Binder design against a DUF1476 domain-containing protein from Pseudomonadota

Target sequence: MGRLFEDRERAEELLFARSEEARFLAHCNALRKLAAYAGERRGLDMQATETYAETLISLSVEGHRDAELLEQVRADIAARNDTIDASEMTAVFGRCLASAAEEMRATR

Starting binder sequence: MTEEELKELEEKVEENYIKTLGYEDLAKEMEQAAKKAGDKKLEKLYKDLANSFSKIADRKGNQGEEIERQIEEVQAQ

Co-folded model of the target and the binder:
């Protein structure tokens, strides 16, 4: 129970924190990809798309669940007379998550 | 403007200020993570996120300042 054991426990906590950061980074990047998809369908320019991504990221960080974010994105697309149903929206987000996760694995 | 409406706006100003500080801290954390990344692609992802949080913080601050101007204009009448 000495210093060596405490150093080992601290190292394990640090590695866990790194895993949490990687998941957080990947999730935020998935939201950027979702915003890019929605921006294209809404006819947003690059700057407006980046602002939209920032909005989605802030909602997520402030505690909104992914399902709530997807409903907001569907509503925003529908406001431009373009329609995507809930199952398609979920599939798009699933691809965003997969793409972001792949990018994280490539960076190792 | 009613007393309840004024209180609600003042709470929104305080909320935006707290969020501004929180996003500034997140941006600093991502910059620190970028310095420790050891890989240029990962470094860029962290720096891009740091920039995003900085921009969110600026937006929250600007929103709070706009609400303060709203309050001042009503109270000046």
């Amino acid at each position: 129970m000495g210093r060596l054991f405490e150093d080992r426990e601290r190292a394990e906590e640090l590695l866990f924190a790194r895993s949490e950061e990687a998941r957080f980074l990947a999730h935020c990047n998935a939201l950027r990809k979702l915003a890019a998809y929605a921006g294209e369908r809404r006819g947003l320019d690059m700057q407006a798309t980046e602002t939209y991504a920032e909005t989605l990221i802030s909602l997520s960080v402030e505690g909104h669940r992914d399902a709530e974010l997807l409903e907001q994105v569907r509503a925003d697309i529908a406001a431009r007379n373009d329609t995507i149903d809930a199952s398609e929206m979920t599939a798009v987000f699933g691809r965003c998550l997969a793409s972001a996760a792949e990018e994280m694995r490539a960076t190792r | 403007m009613t007393e309840e409406e004024l209180k609600e706006l003042e709470e929104k100003v305080e909320e935006n200020y707290i969020k501004t500080l929180g996003y500034e801290d997140l941006a600093k954390e991502m910059e620190q993570a970028a310095k420790k990344a050891g890989d240029k692609k990962l470094e860029k992802l962290y720096k891009d996120l740091a920039n995003s949080f900085s921009k969110i913080a600026d937006r929250k601050g600007n929103q709070g300042e706009e609400i303060e101007r709203q309050i001042e204009e009503v109270q000046a009448q």

All structures and binding effects described here are inferred by computation rather than observed in experiments.

Against the starting design, our initial reference, Lys19→Tyr + Arg59→Ala likely loses on binding by a wide margin. Lys19, in the binder's first helix, forms a salt bridge with target Glu62, and Arg59, in the second, forms one with target Glu54. Tyrosine still touches Glu62 but has no charge, and alanine makes no lasting contact. Lost charge pairing is a plausible cause, though we cannot apportion it between the replacements.

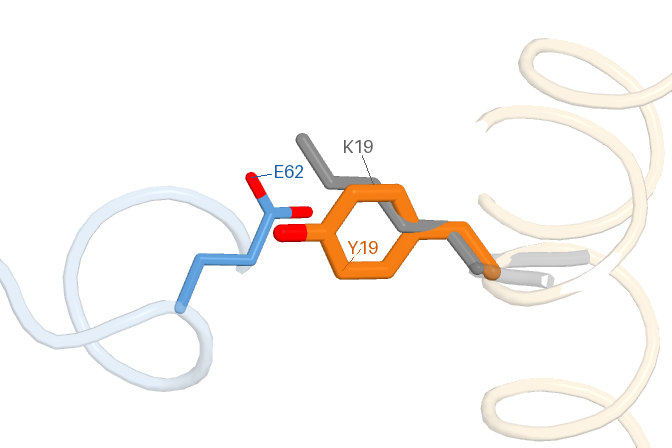
Lys19→Tyr beside target Glu62, with the old side chain in gray, the new one in orange and target residues in blue. These views use one predicted model apiece and draw its polar contacts as dashes; some don't hold up in repeat predictions, and the text doesn't count them.

Leu49→Lys + Arg59→Phe is likely, relative to the reference, highly detrimental to binding, and no reliable complex emerges. Leu49, in the second helix, lies against target Phe24 and Cys28, an awkward place to bury a charge, while phenylalanine cannot reproduce the bridge from Arg59 to target Glu54. Either could be responsible.

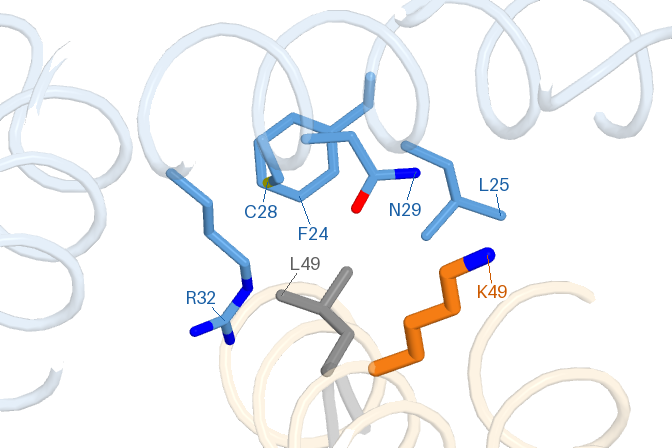
Leu49→Lys with target Phe24, Leu25, Cys28, Asn29 and Arg32.

Phe53→Tyr leaves a much weaker predicted binder, with no dependable placement on the target. Phe53 projects from the second helix onto target Phe24, Ile57 and Val61. Tyrosine adds only a hydroxyl, so I infer that this greasy patch lacks either the room or a hydrogen-bonding partner for it.

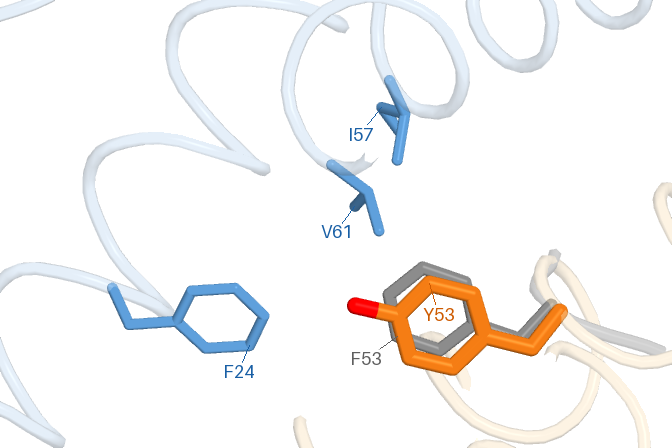
Phe53→Tyr among target Phe24, Ile57 and Val61.

Against the reference, Ser52→Ile + Gln63→Arg likely wins on binding. Both lie in the second helix. Serine hydrogen-bonds to target Arg32, whereas isoleucine nestles against Arg32, Glu54 and Ile57; long charged side chains have nonpolar stems that can accommodate it. Binder Asp48 trades its backbone hydrogen bond to Arg32 for a salt bridge, while binder Leu42 and Phe53 lose touch with target Met104 and Val61, respectively. Position 63 has no steady contact either way, which points toward isoleucine without isolating it. Both replacements enter the new reference.

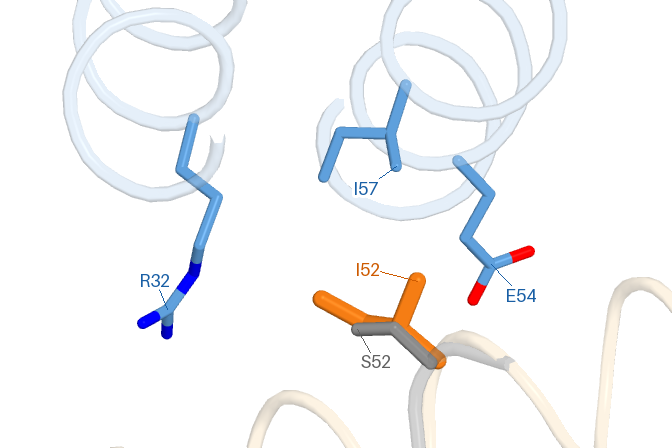
Ser52→Ile with target Arg32, Glu54 and Ile57.

The candidate Leu26→His + Glu65→Ile is likely detrimental to binding. Position 26, in the first helix, only grazes target Val61 with either side chain, and position 65, in the second, stays clear of the target. The contacts offer no explanation.

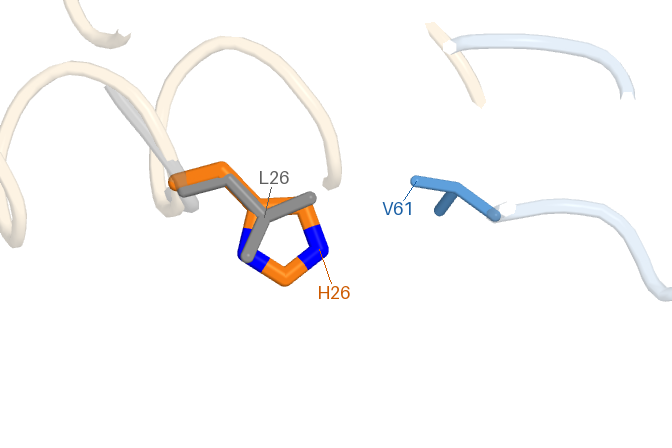
Leu26→His near target Val61.

Thr2→Ser + Lys60→Phe leaves a weaker predicted binder. Position 2, in the N-terminal loop, makes no target contact. In the second helix, Lys60 gives up its salt bridge to target Glu62, and the new ring rests on Val61 and Glu62. The binder shifts: its Lys19 also loses Glu62, its Tyr23 loses a hydrogen bond to the backbone of target Ser58, and its Glu29 approaches the like-charged target Glu21.

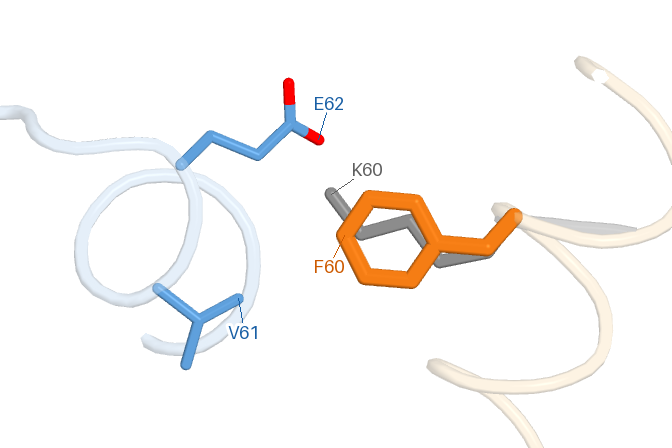
Lys60→Phe beside target Val61 and Glu62.

Against the reference, Lys41→Asn + Phe53→Val likely loses heavily on binding, and the complex becomes uncertain. Lys41, early in the second helix, leans on target Thr107, while Phe53 covers target Phe24 and Ile57. Valine is hydrophobic but probably too short to fill that space. Given the earlier tyrosine result, I suspect position 53, although asparagine may contribute.

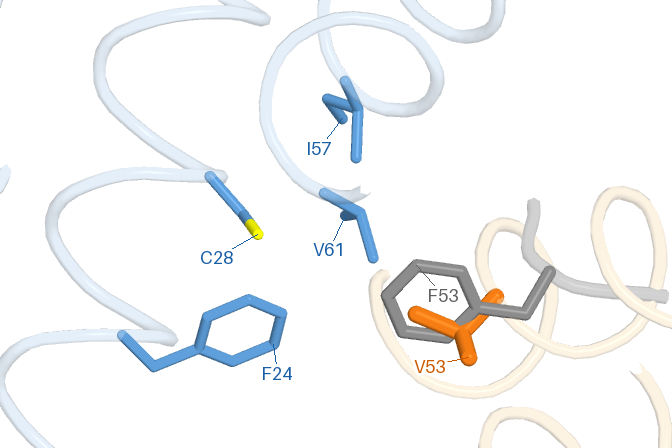
Phe53→Val with target Phe24, Cys28, Ile57 and Val61.

Lys19→Asn + Lys41→Tyr is likely neutral for binding, so the reference stays. Asparagine gives up the salt bridge and scarcely reaches target Glu62. Tyrosine keeps the contact with target Thr107, adds Met104 and hydrogen-bonds to Glu103, while binder Asp39 and Leu49 lose target Thr107 and Leu25, respectively. Gains may offset losses, or the Lys19 bridge may simply be worth little.

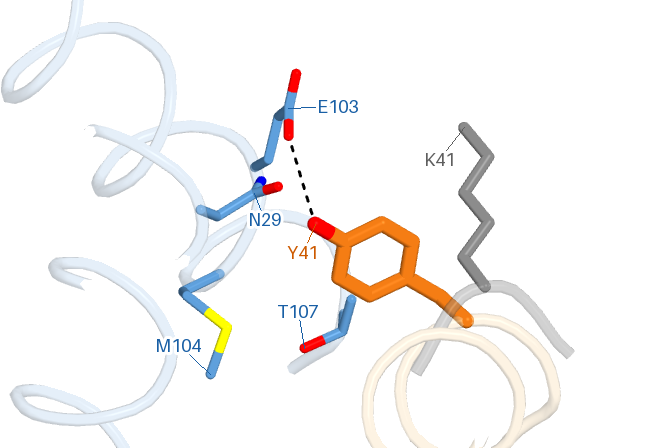
Lys41→Tyr with target Asn29, Glu103, Met104 and Thr107.

Asn16→Ala leaves an about equally good binder in the prediction and is not kept. Neither side chain engages the target from this spot in the first helix, and the lost contact between binder Tyr46 and target Glu21 apparently costs little.

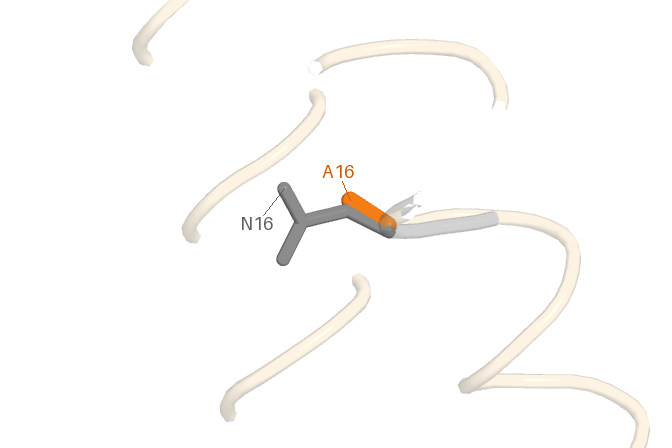
Asn16→Ala, with no target residue close enough to be drawn.

Against the reference, Leu26→His alone likely loses on binding. Both residues merely brush target Val61, so the contacts again say little, but histidine is evidently enough to cause a loss. Leucine's hydrophobicity or stronger helix preference may matter here.

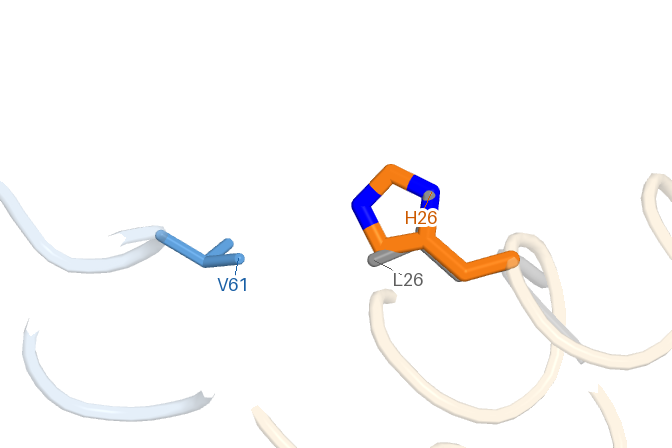
Leu26→His alongside target Val61.

Lys55→Arg + Glu65→Ile is likely neutral for binding and is set aside. Lys55, in the second helix, bridges to target Glu50 and lies along Glu54; arginine bridges to both, while position 65 remains out of contact. Either positive residue seems to suit this acidic patch.

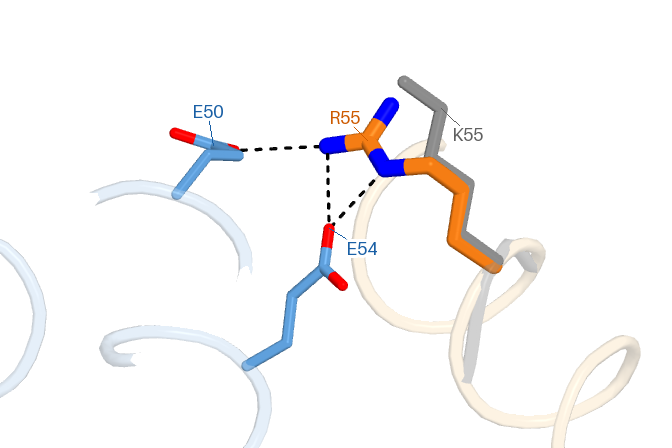
Lys55→Arg with target Glu50 and Glu54.

Phe53→Arg + Lys60→Ala leaves a far weaker predicted binder, without a trustworthy binding mode. Arginine brings a charge to the site where the ring meets target Phe24 and Ile57, and alanine cannot pair with target Glu62. Both look unfavorable, but their effects cannot be separated.

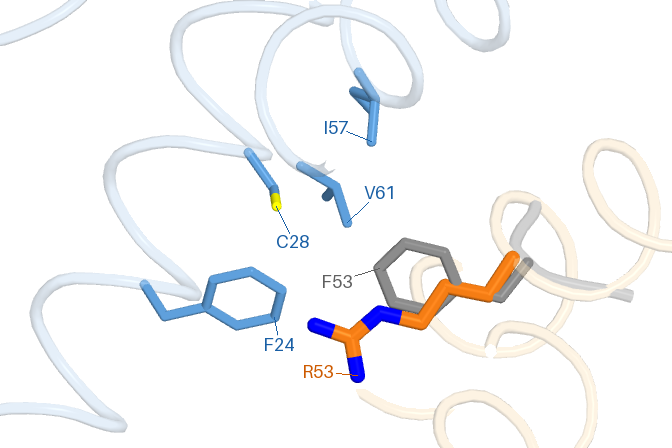
Phe53→Arg among target Phe24, Cys28, Ile57 and Val61.

Against the reference, Ile56→Val likely ties on binding and is not adopted. The shorter side chain still reaches target Glu54 and Ser58 from the second helix, and binder Phe53 regains target Val61. The extra carbon of isoleucine appears dispensable.

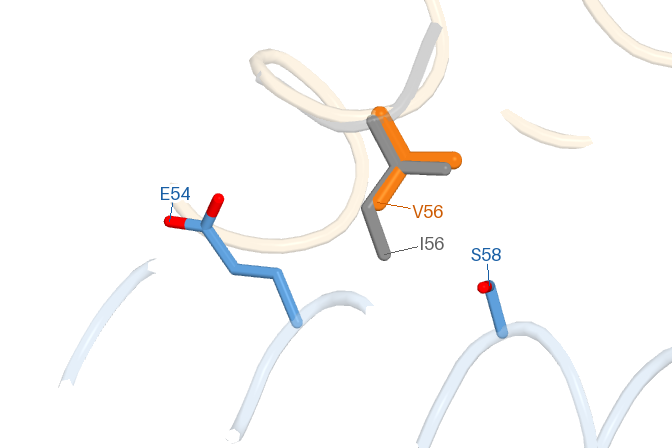
Ile56→Val beside target Glu54 and Ser58.

Lys60→Phe by itself is likely detrimental to binding. As before, the ring settles on target Val61 and Glu62 and the binder moves, breaking the Glu62 bridges from Lys60 and Lys19 and the hydrogen bond from Tyr23 to the target Ser58 backbone. Binder Glu29 again nears target Glu21. Added contact with target Leu25 apparently cannot compensate, and Thr2→Ser is not needed to explain the earlier loss.

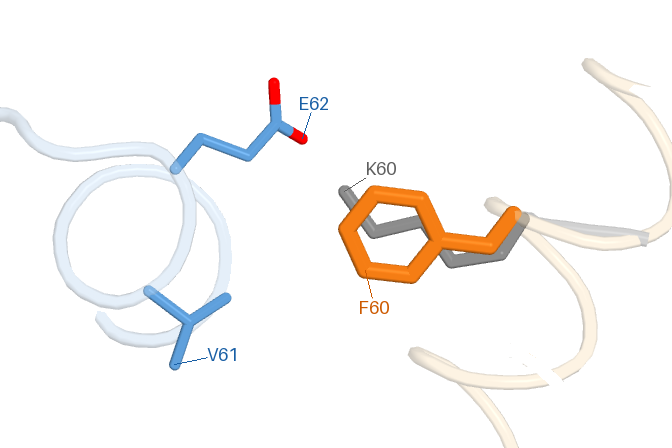
Lys60→Phe against target Val61 and Glu62.

Leu42→Ala leaves a weaker predicted binder. Both side chains touch target Thr107 from near the start of the second helix, so no partner disappears. Alanine presumably buries less surface or supports the binder's own fold less well.

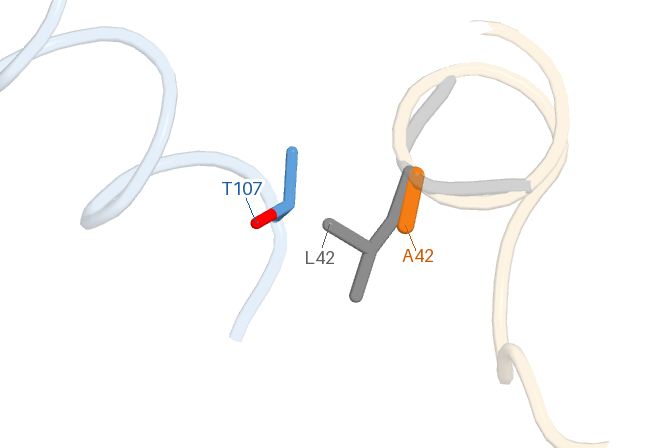
Leu42→Ala next to target Thr107.

Against the reference, Asp39→Glu + Lys55→Leu likely loses badly on binding, and the binder changes position. Asp39, in the loop between the helices, touches target Thr107 and Arg108; glutamate keeps only Thr107. Leucine still lies along target Glu54 but cannot bridge to Glu50. The tolerance for arginine at 55 suggests that charge matters, though the loop replacement could be equally to blame.

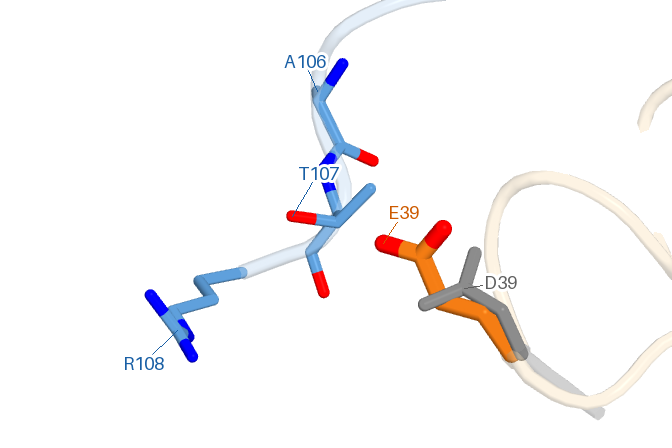
Asp39→Glu with target Ala106, Thr107 and Arg108.

Tyr23→Glu is likely beneficial for binding and becomes the reference. Tyr23, in the first helix, contacts target Ser58, Val61 and Glu62, hydrogen-bonding to the Ser58 backbone and to Glu62. Glutamate instead lies against target Phe24, and the binder resettles. Its Asn16 reaches target Glu62, and its Leu26 and Ala27 meet target Leu25, while its Lys19 leaves Glu62 and its Asp39 leaves Thr107. Glutamate is no obvious partner for an aromatic ring, so I read the gain as a better seating of the helix once the bulky tyrosine is gone.

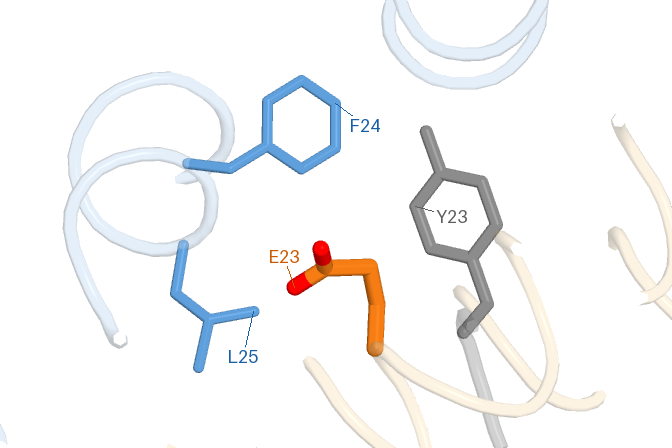
Tyr23→Glu with target Phe24 and Leu25.

Lys19→Ala leaves a much weaker predicted binder that cannot be placed reliably. In the new arrangement, Lys19 lies across target Phe24 and Val61, probably using its hydrocarbon stem, which alanine lacks. Asparagine was tolerated here alongside Lys41→Tyr, but that was before the helix moved and gave this position a different job.

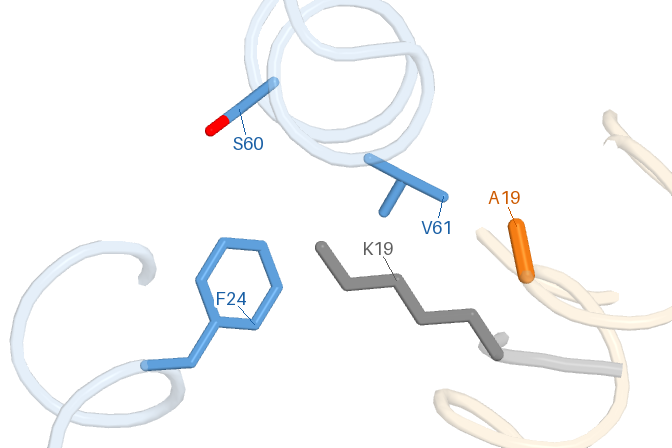
Lys19→Ala with target Phe24, Ser60 and Val61.

Against the reference, Glu29→Ser + Leu42→Ile likely loses on binding by a large margin. Glu29, in the first helix, now forms a salt bridge with target Arg18, which serine cannot maintain. Position 42 slips from target Met104 to Thr107, and binder Ala27 and Leu45 lose target Leu25 and Asn29, respectively. The missing charge and the altered branching could each contribute.

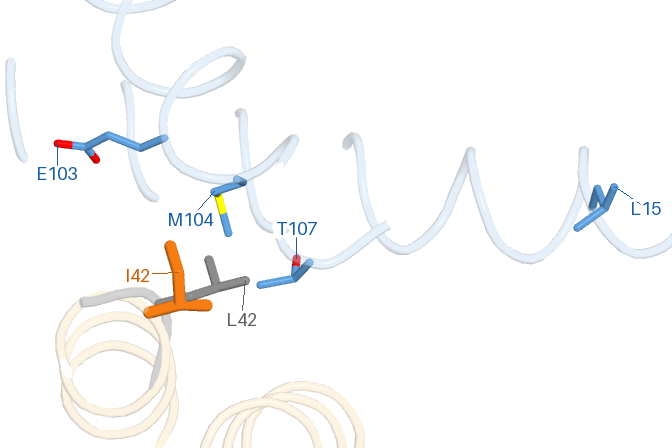
Leu42→Ile with target Leu15, Glu103, Met104 and Thr107.

The best design overall carries Tyr23→Glu + Ser52→Ile + Gln63→Arg. It has a confidently modelled interface and is predicted to bind far better than the starting design.

Final binder sequence: MTEEELKELEEKVEENYIKTLGEEDLAKEMEQAAKKAGDKKLEKLYKDLANIFSKIADRKGNRGEEIERQIEEVQAQ

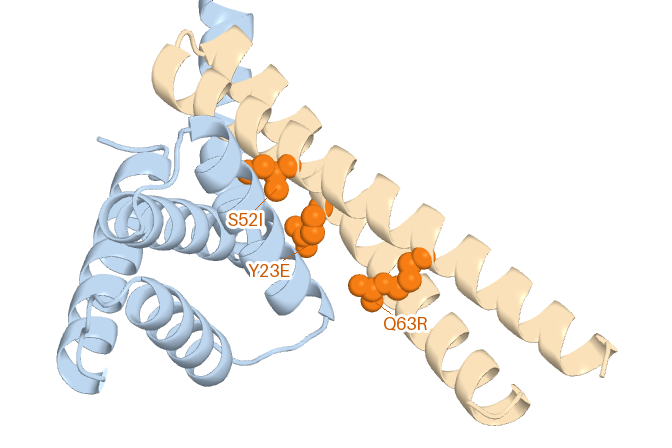
The final complex, with the target in pale blue, the binder in pale orange and side chains that differ from the start as orange spheres.

For this target, the predictions favor a hydrophobic center over its Phe24, Leu25, Cys28 and Ile57. The binder supplies this with phenylalanine at 53, supported by leucine at 49 and isoleucine at 52, although those two were never changed alone. Position 56 accepted valine as readily as isoleucine, and leucine is preferred at 26 and 42. In the first helix, glutamate at 23 beats tyrosine, and that arrangement appears to need a long side chain such as lysine at 19, across target Phe24 and Val61.

Around this center, the predictions favor complementary charges: positive binder residues at 55, 59 and 60 facing target Glu54 and Glu62, and negative ones at 29 and 48 facing target Arg18 and Arg32. Among these, only Lys60 has the support of a single replacement. They argue against a hydroxyl, a charge or a small side chain at 53, phenylalanine at 60, histidine at 26, and trimming position 19 or 42 to alanine.